Biochemist: How does a nanobody grip a site made of helices and loops, where greasy side chains lie among charges and backbone groups that water already satisfies? Our target is the phage gp6-like head-tail connector protein.

The target sequence is: MALITAQELLDENHIDSNDDEIATMNRLISDASALIRGSISDSVTDEQIMDNLPDQYNRAVSALATRLYFSRDLSEGYGIGIQIMINQIRARMWEVLNGKT

The starting nanobody is: QLQLVESGGGLVQAGGSLRLSCTASGFTLVMGWFRQGPGKEREFVASILPLGYGTYYADSVKGRFTISRDNAKNTLYLQMNSLKSEDTAVYYCATGTFLGGGFTSVEGFDYWGKGTRVTVSS

Co-folded model of the target and the binder:
């Protein structure tokens, strides 16, 4: 399973694609991934998360990138739904990386 | 232990420019600048996402200040142009994970530098 693409996320949100929108969404997906990975550790990779939690990670990256795309003001953060997704991914990845199941 | 060290503050005439720097001793995510003027609470100035694509500015500095980061050097910058006496403050570098707050509020930032003083004379 691959991480969500800019085109897929634009389509899900009913946004007409062009080179500028694709470039913008690619950057936001990259920032969303970096935020989620960094909440787990300073070294965890997309591949490590995708190997263990592919559906959860795709959903969290998609939700966060969408939030970043539509929001002009993030003074209240990601919102509770996205925070719950991130917390669940972090807890599970911490177990996987440290506990060795 | 993560440490943030600001530099580049000083005395400058109104209309002038300064560039602030902040070096981090370790891993950082969202980084930001805040300031505290005499008798005021600490207020948001600017913040920047981990890869530098998303930037956010307080209305009072938009168009005059530019936030940037160089991740290879673990360094955050604030270019301040067209400075006004109202910009006089101690400027603080901060970073955080934002699980408890936003990208533009004090509550979103967990680690803080000691600050660098900027004085804008008329």
């Amino acid at each position: 399973m691959a991480l969500i693409t800019a085109q897929e996320l634009l389509d899900e949100n009913h946004i007409d694609s062009n080179d500028d929108e694709i470039a913008t969404m690619n950057r936001l997906i990259s920032d969303a991934s970096a935020l989620i990975r960094g909440s787990i550790s300073d070294s965890v990779t997309d591949e490590q998360i995708m190997d263990n939690l592919p559906d959860q990670y795709n959903r969290a990256v998609s939700a966060l990138a969408t939030r970043l795309y539509f929001s002009r003001d993030l003074s209240e953060g990601y919102g509770i739904g996205i925070q719950i997704m991130i917390n669940q991914i972090r807890a599970r990845m911490w177990e996987v990386l440290n506990g060795k199941t | 232990q993560l440490q943030l060290v600001e530099s580049g503050g000083g005395l400058v005439q109104a209309g002038g420019s300064l560039r602030l720097s902040c070096t981090a001793s370790g891993f950082t995510l969202v980084m930001g600048w805040f300031r505290q003027g005499p008798g005021k609470e600490r207020e948001f100035v600017a913040s920047i996402l981990p890869l530098g694509y998303g930037t956010y500015y307080a209305d009072s500095v938009k168009g005059r200040f530019t936030i940037s980061r160089d991740n290879a050097k673990n360094t955050l910058y604030l270019q301040m142009n067209s400075l006004k006496s109202e910009d006089t403050a101690v400027y603080y570098c901060a970073t955080g994970t934002f699980l408890g707050g936003g990208f533009t509020s004090v509550e979103g930032f967990d680690y803080w530098g000691k600050g660098t003083r900027v004085t804008v004379s008329s």

Structural biologist: It has to repay the cost of displacing that water with close packing and hydrogen bonds. All the structures and effects I describe come from a computational model, so they are plausible predictions that no experiment has checked. Numbering runs sequentially along each chain, without an antibody scheme.

Biochemist: Take the binder mutation G102->F. The glycine only grazes the target loop from L74 to G77.

Structural biologist: It is predicted to strengthen binding, and this mutant becomes the working design. F102 rests against target S75, E76 and G77, while binder G100 gains a backbone hydrogen bond with target Y78. The ring probably covers surface that glycine leaves bare.

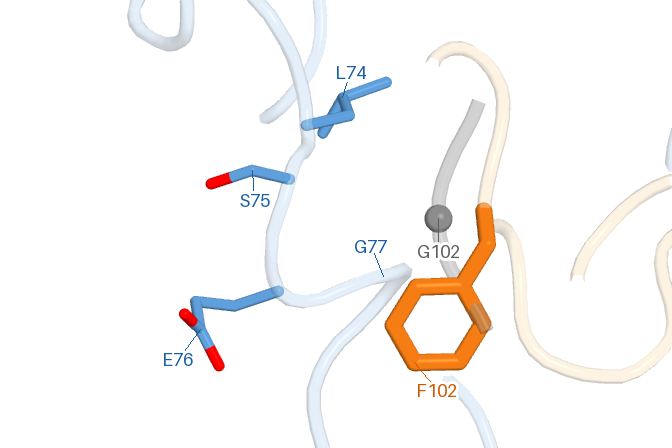
G102->F beside target L74 to G77, with the old side chain gray, the new one orange and target residues blue. In every panel, a dashed line is a polar contact in that particular model; the text counts only contacts that most of the models share.

Biochemist: What about P50->F? That binder proline sits against target A34 and L35.

Structural biologist: Predicted affinity falls sharply. No reliable pose emerges, so I can only infer that a large ring fits poorly against this helix, or that the binder loop needs proline's rigidity.

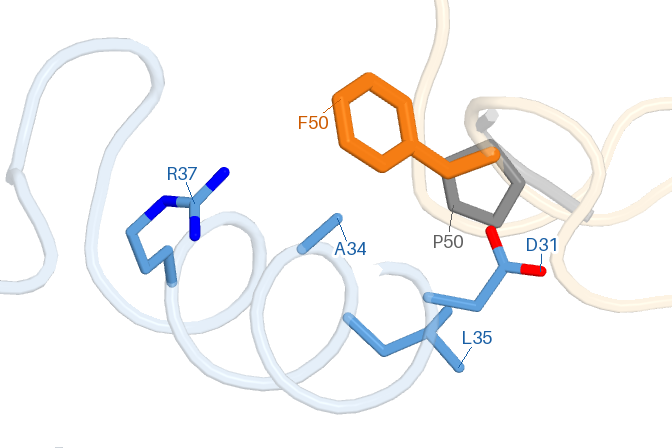
P50->F laid onto the earlier pose, near target D31, A34, L35 and R37.

Biochemist: Suppose we combine Y53->T, F98->R and G100->A. Y53 touches target R27 and D31, and the other two hydrogen-bond through backbone to target Y78.

Structural biologist: Together they are expected to hurt badly. The mutant has no dependable placement, and I cannot divide the blame between the lost rings, added charge and replaced glycine.

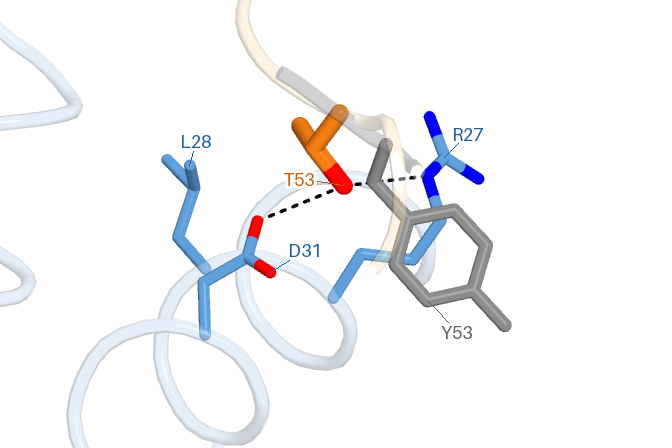
Y53->T with target R27, L28 and D31.

Biochemist: And L29->V, P50->G and F103->Q? On the target, L29 meets G38, P50 meets A34 and L35, and F103 meets L35, L74 and Y78.

Structural biologist: That set is predicted to weaken binding greatly, leaving the pose uncertain. Each mutation removes nonpolar surface, which may be the shared cost.

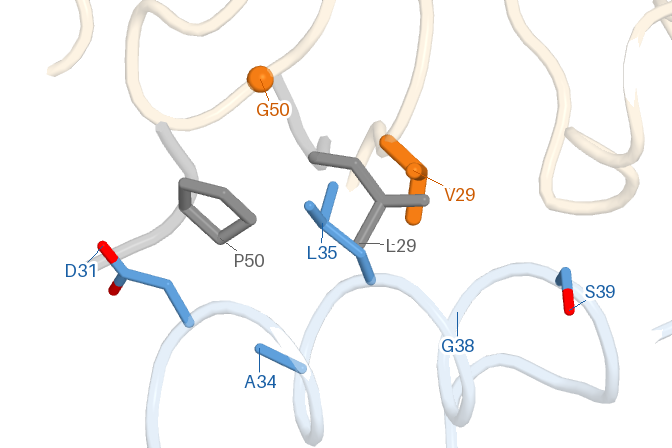
L29->V and P50->G near target A34, L35 and G38.

Biochemist: How does Y53->F fare, at the tyrosine lying against target R27 and D31?

Structural biologist: Predicted affinity drops steeply, with no trustworthy pose. Only the hydroxyl is removed, which suggests that a polar tip matters beside these charged residues, though the contacts show no hydrogen bond to explain it.

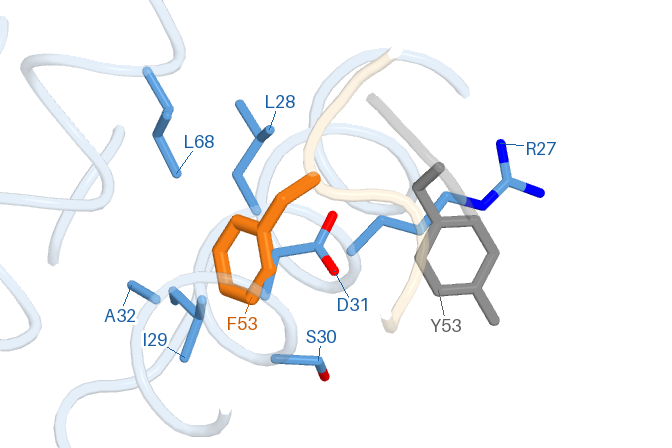
Y53->F laid onto the earlier pose, near target R27, D31 and L68.

Biochemist: What does L29->V do alone, where the leucine touches target G38?

Structural biologist: Predicted binding is essentially unchanged, so the working design keeps leucine. Valine reaches target L35 as well as G38, and a backbone hydrogen bond to target Q83 passes from binder L99 to G100. The earlier triple mutant therefore probably suffers from P50->G, F103->Q or the combination.

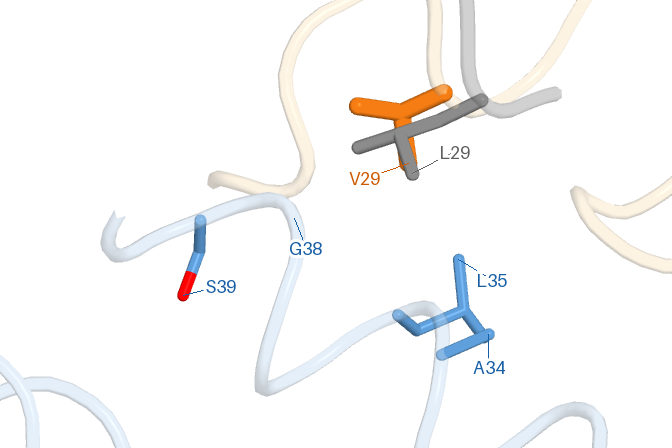
L29->V with target A34, L35, G38 and S39.

Biochemist: Consider L99->V, G101->F and F102->P. L99 contacts target R90 and makes a backbone hydrogen bond to Q83. G101 skims target L74, G77, Y78 and Q83, while F102 covers S75 to G77.

Structural biologist: These are predicted to diminish binding severely. No pose is convincing, but proline removes the ring at 102, and the mutations together may distort the binder loop.

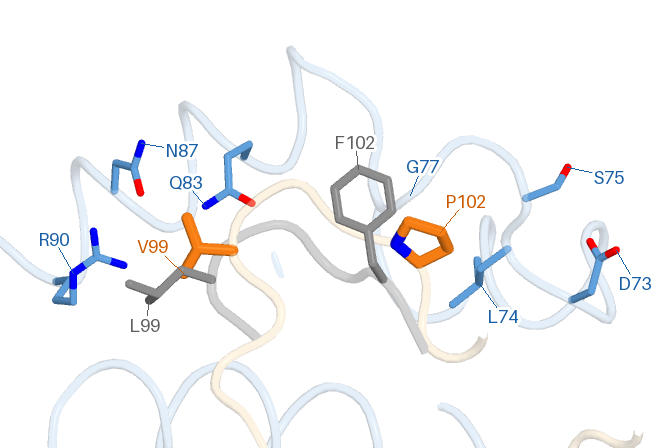
F102->P and L99->V near target S75, G77, Q83 and R90.

Biochemist: Binder F27 leans on target G38 and D42. What happens with F27->K?

Structural biologist: It is expected to hurt. Lysine hydrogen-bonds to the backbone of target D42 but lies close to target R37, and binder L99 loses its contact with target R90. Repulsion between the positive charges may outweigh the new bond.

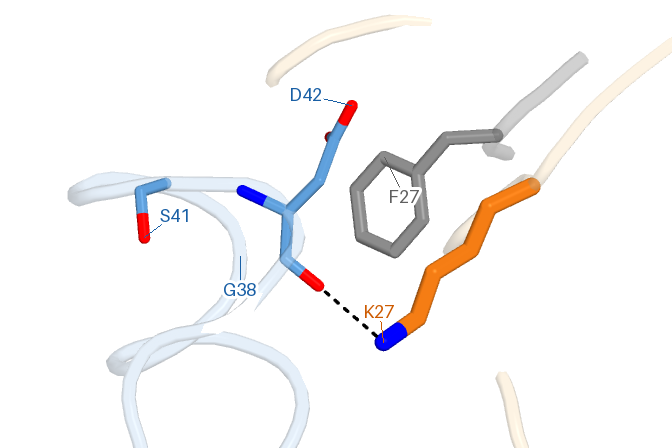
F27->K with target G38, S41 and D42.

Biochemist: Then F27->N, L29->M and G100->I? F27 and L29 share target G38, F27 also touches D42, and G100 pairs with the backbone of target Y78.

Structural biologist: Predicted affinity falls a long way. Without a credible pose, I cannot say which mutation is responsible.

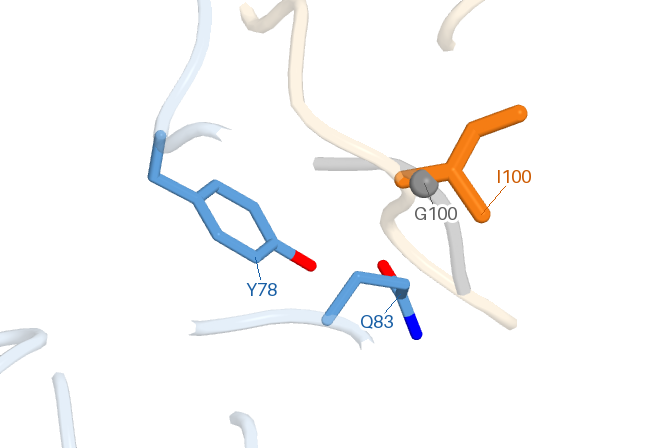
G100->I with target Y78 and Q83.

Biochemist: What if F102->Q replaces the ring lying along target S75, E76 and G77?

Structural biologist: That is predicted to weaken binding markedly. Glutamine makes only glancing contact there, and binder L99 parts from target R90. Like glycine, it lacks the broad, flat face this loop seems to favor.

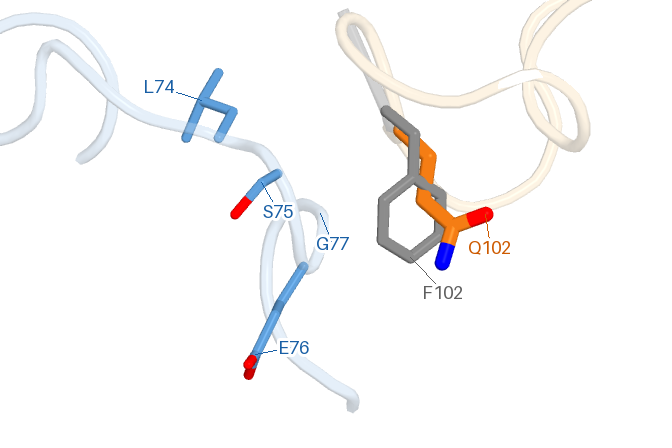
F102->Q beside target L74 to G77.

Biochemist: In the working design, Y56 rests on target R72 and D73. How about Y56->K?

Structural biologist: It is expected to hurt a great deal, and the binder's placement becomes unclear. Lysine could in principle pair with D73, but it gives up the ring and may be repelled by R72.

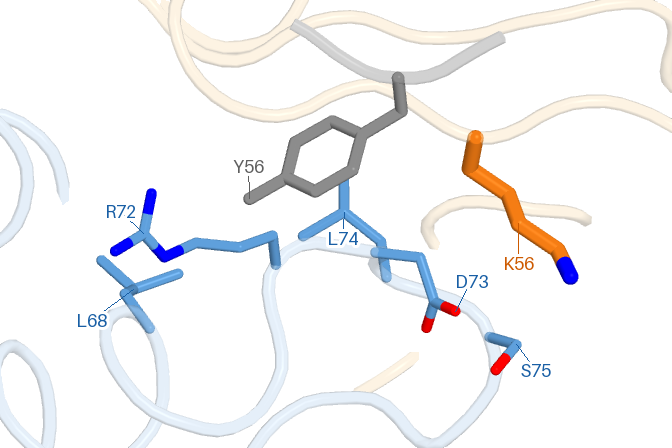
Y56->K near target R72, D73 and L74.

Biochemist: Now L51->Y, G52->R and Y56->I. L51 touches target S30 and makes a backbone hydrogen bond to D31, G52 brushes D31, and Y56 meets R72 and D73.

Structural biologist: The combination is predicted to diminish binding greatly. Crowding at the helix or loss of the ring at 56 could contribute, but there is no reliable pose to judge from.

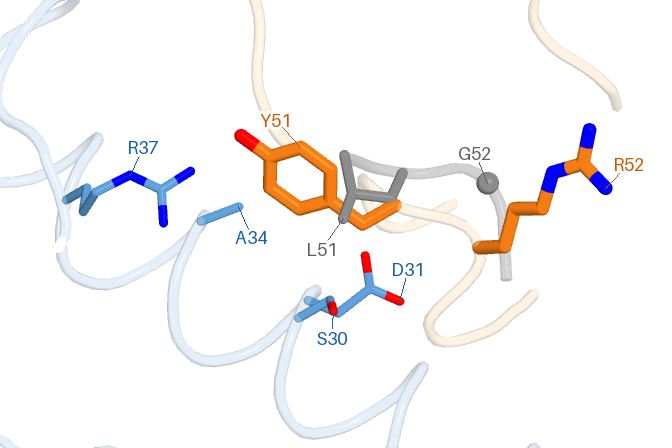
L51->Y and G52->R laid onto the earlier pose, near target S30, D31, A34 and R37.

Biochemist: And L51->S alone, at that same leucine beside target S30 and D31?

Structural biologist: Predicted affinity rises substantially, so S51 joins F102 in the working design. Serine keeps the backbone bond to target D31, adds another hydrogen bond to it and contacts R27. A small hydroxyl probably suits this carboxylate better than leucine does. Neighboring binder residues shift too: Y53 reaches target T24, P50 trades L35 for D31, L29 trades G38 for A34, and F27 leaves G38.

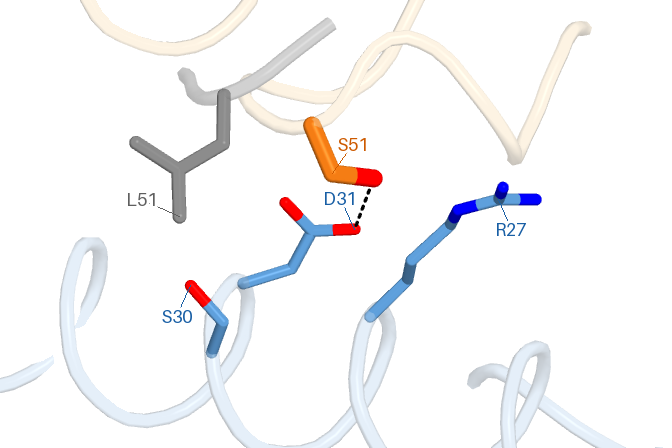
L51->S with target R27, S30 and D31.

Biochemist: Binder G101 now lies just within reach of target L74, G77 and Y78. What does G101->I do?

Structural biologist: It is predicted to weaken binding considerably. Isoleucine does contact target Y78, but binder F98 loses its backbone hydrogen bond to that residue, L99 leaves target S39, and several helix contacts revert to their earlier arrangement. The added bulk may nudge the binder out of position.

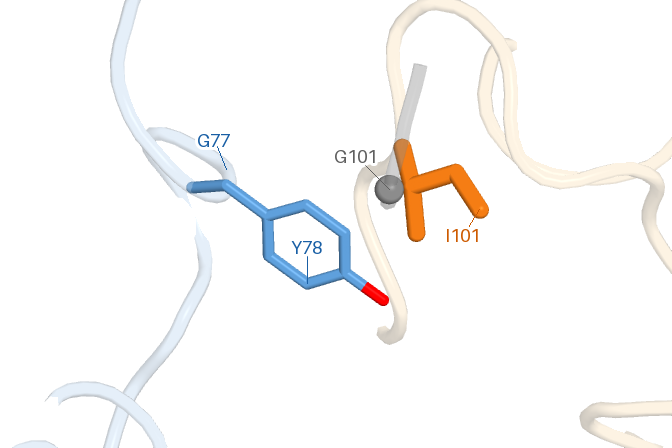
G101->I with target G77 and Y78.

Biochemist: Take G54->P, L99->I and G100->F together. G54 has no steady partner, L99 touches target S39 and makes a backbone bond to Q83, and G100 pairs with target Y78.

Structural biologist: They are predicted to boost binding, and all three enter the working design. P54 meets target L28, while I99 and F100 preserve those backbone bonds. Binder S51 gains a backbone bond to target R27, although P50 loses target D31 and position 99 loses S39. Replacing glycines may stiffen the loops, but no single mutation can take the credit.

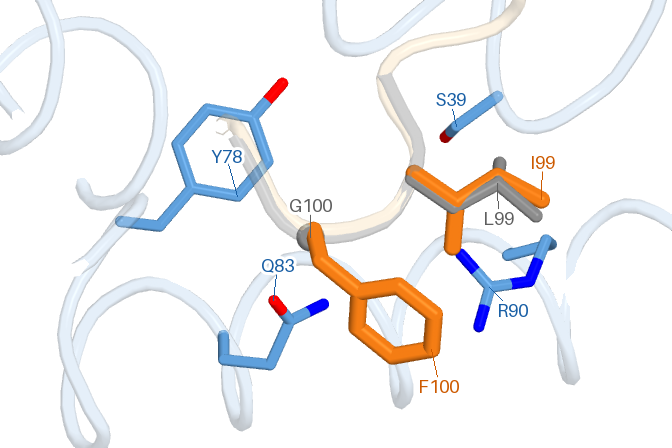
L99->I and G100->F with target S39, Y78, Q83 and R90.

Biochemist: What about G101->Q, with the glycine still skimming target L74, G77 and Y78?

Structural biologist: Predicted affinity falls. Glutamine hardly engages the target, and binder F98 and F100 both lose their backbone bonds to target Y78. Since polar and nonpolar replacements each disturb bonding there, glycine's small size or backbone freedom is probably what counts.

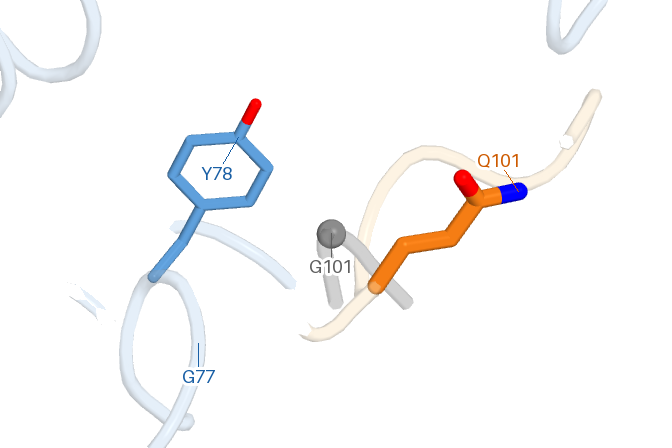
G101->Q with target G77 and Y78.

Biochemist: Binder Y53 now spans target T24, R27 and L28. How does Y53->H compare?

Structural biologist: It is expected to hurt. Histidine only brushes target R27, L28 and D31, and binder S51 loses its backbone bond to R27. The smaller ring is polar but apparently lacks tyrosine's reach.

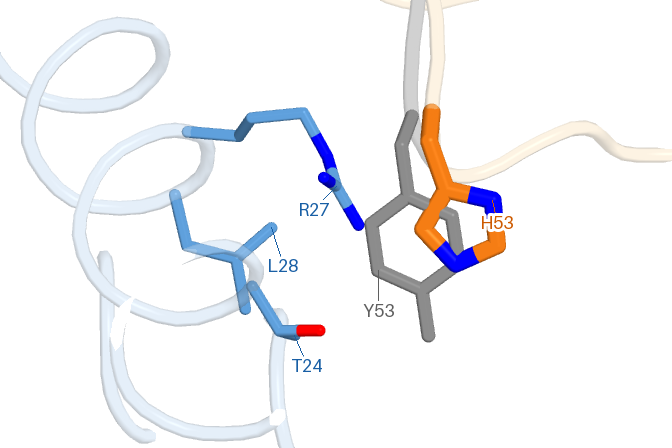
Y53->H with target T24, R27 and L28.

Biochemist: And L49->A, Y53->F and F98->Y? L49 contacts target D31 and L68, Y53 covers T24, R27 and L28, and F98 has its backbone bond to Y78.

Structural biologist: This mutant is predicted to diminish binding sharply. A49 scarcely reaches target D31, F53 loses target T24, and binder S51 no longer packs against R27, while Y98 keeps its bond. Lost packing is a likely cause, consistent with Y53->F alone, though the individual costs here are unresolved.

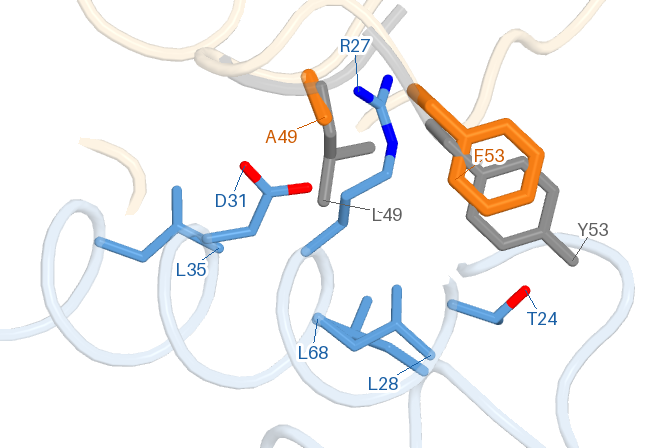
Y53->F and L49->A near target T24, R27, L28, D31 and L68.

Biochemist: Which design ranks highest overall?

Structural biologist: The one carrying L51->S, G54->P, L99->I, G100->F and G102->F. Its predicted binding is far stronger than that of the starting nanobody, and its interface is modelled with confidence.

Its sequence is: QLQLVESGGGLVQAGGSLRLSCTASGFTLVMGWFRQGPGKEREFVASILPSGYPTYYADSVKGRFTISRDNAKNTLYLQMNSLKSEDTAVYYCATGTFIFGFFTSVEGFDYWGKGTRVTVSS

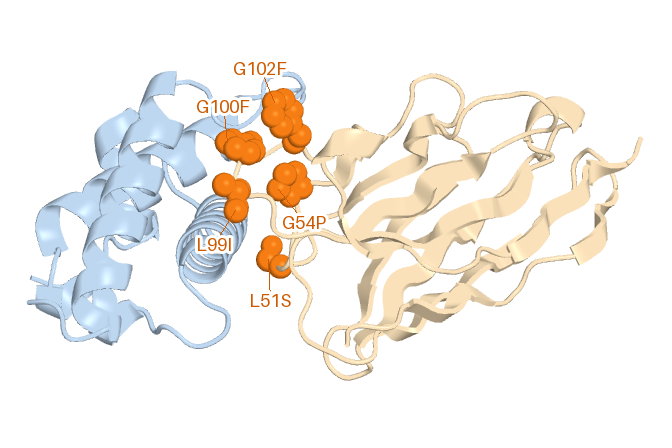
The whole final complex, with the target pale blue, the binder pale orange and side chains that differ from the start as orange spheres.

Biochemist: So what does this target want from a binder?

Structural biologist: Along the target helix from T24 to L35, the predictions favor a small hydrogen-bonding side chain at binder position 51, facing D31, with close packing around it. That means tyrosine at 53 against target T24, R27 and L28, leucine at 49 against D31 and L68, and prolines at 50 and 54 against A34 and L28 respectively. Position 29 appears to tolerate either leucine or valine.

At the target loop from R72 to Y78, they favor aromatic rings: binder Y56 on R72 and D73, F102 on S75 to G77, and F103 bridging L74 and the helix residue L35. Binder positions 98 to 100 contribute backbone hydrogen bonds to target Y78 and Q83, with glycine preferred at 101. Support for the particular side chains at 49, 54, 98 to 100 and 103 is less direct, because they change only in combinations.

The predictions disfavor bulk at binder positions 50 and 101, lysine at 27 or 56 near the target's arginines, and giving up either the ring at 102 or the full tyrosine at 53.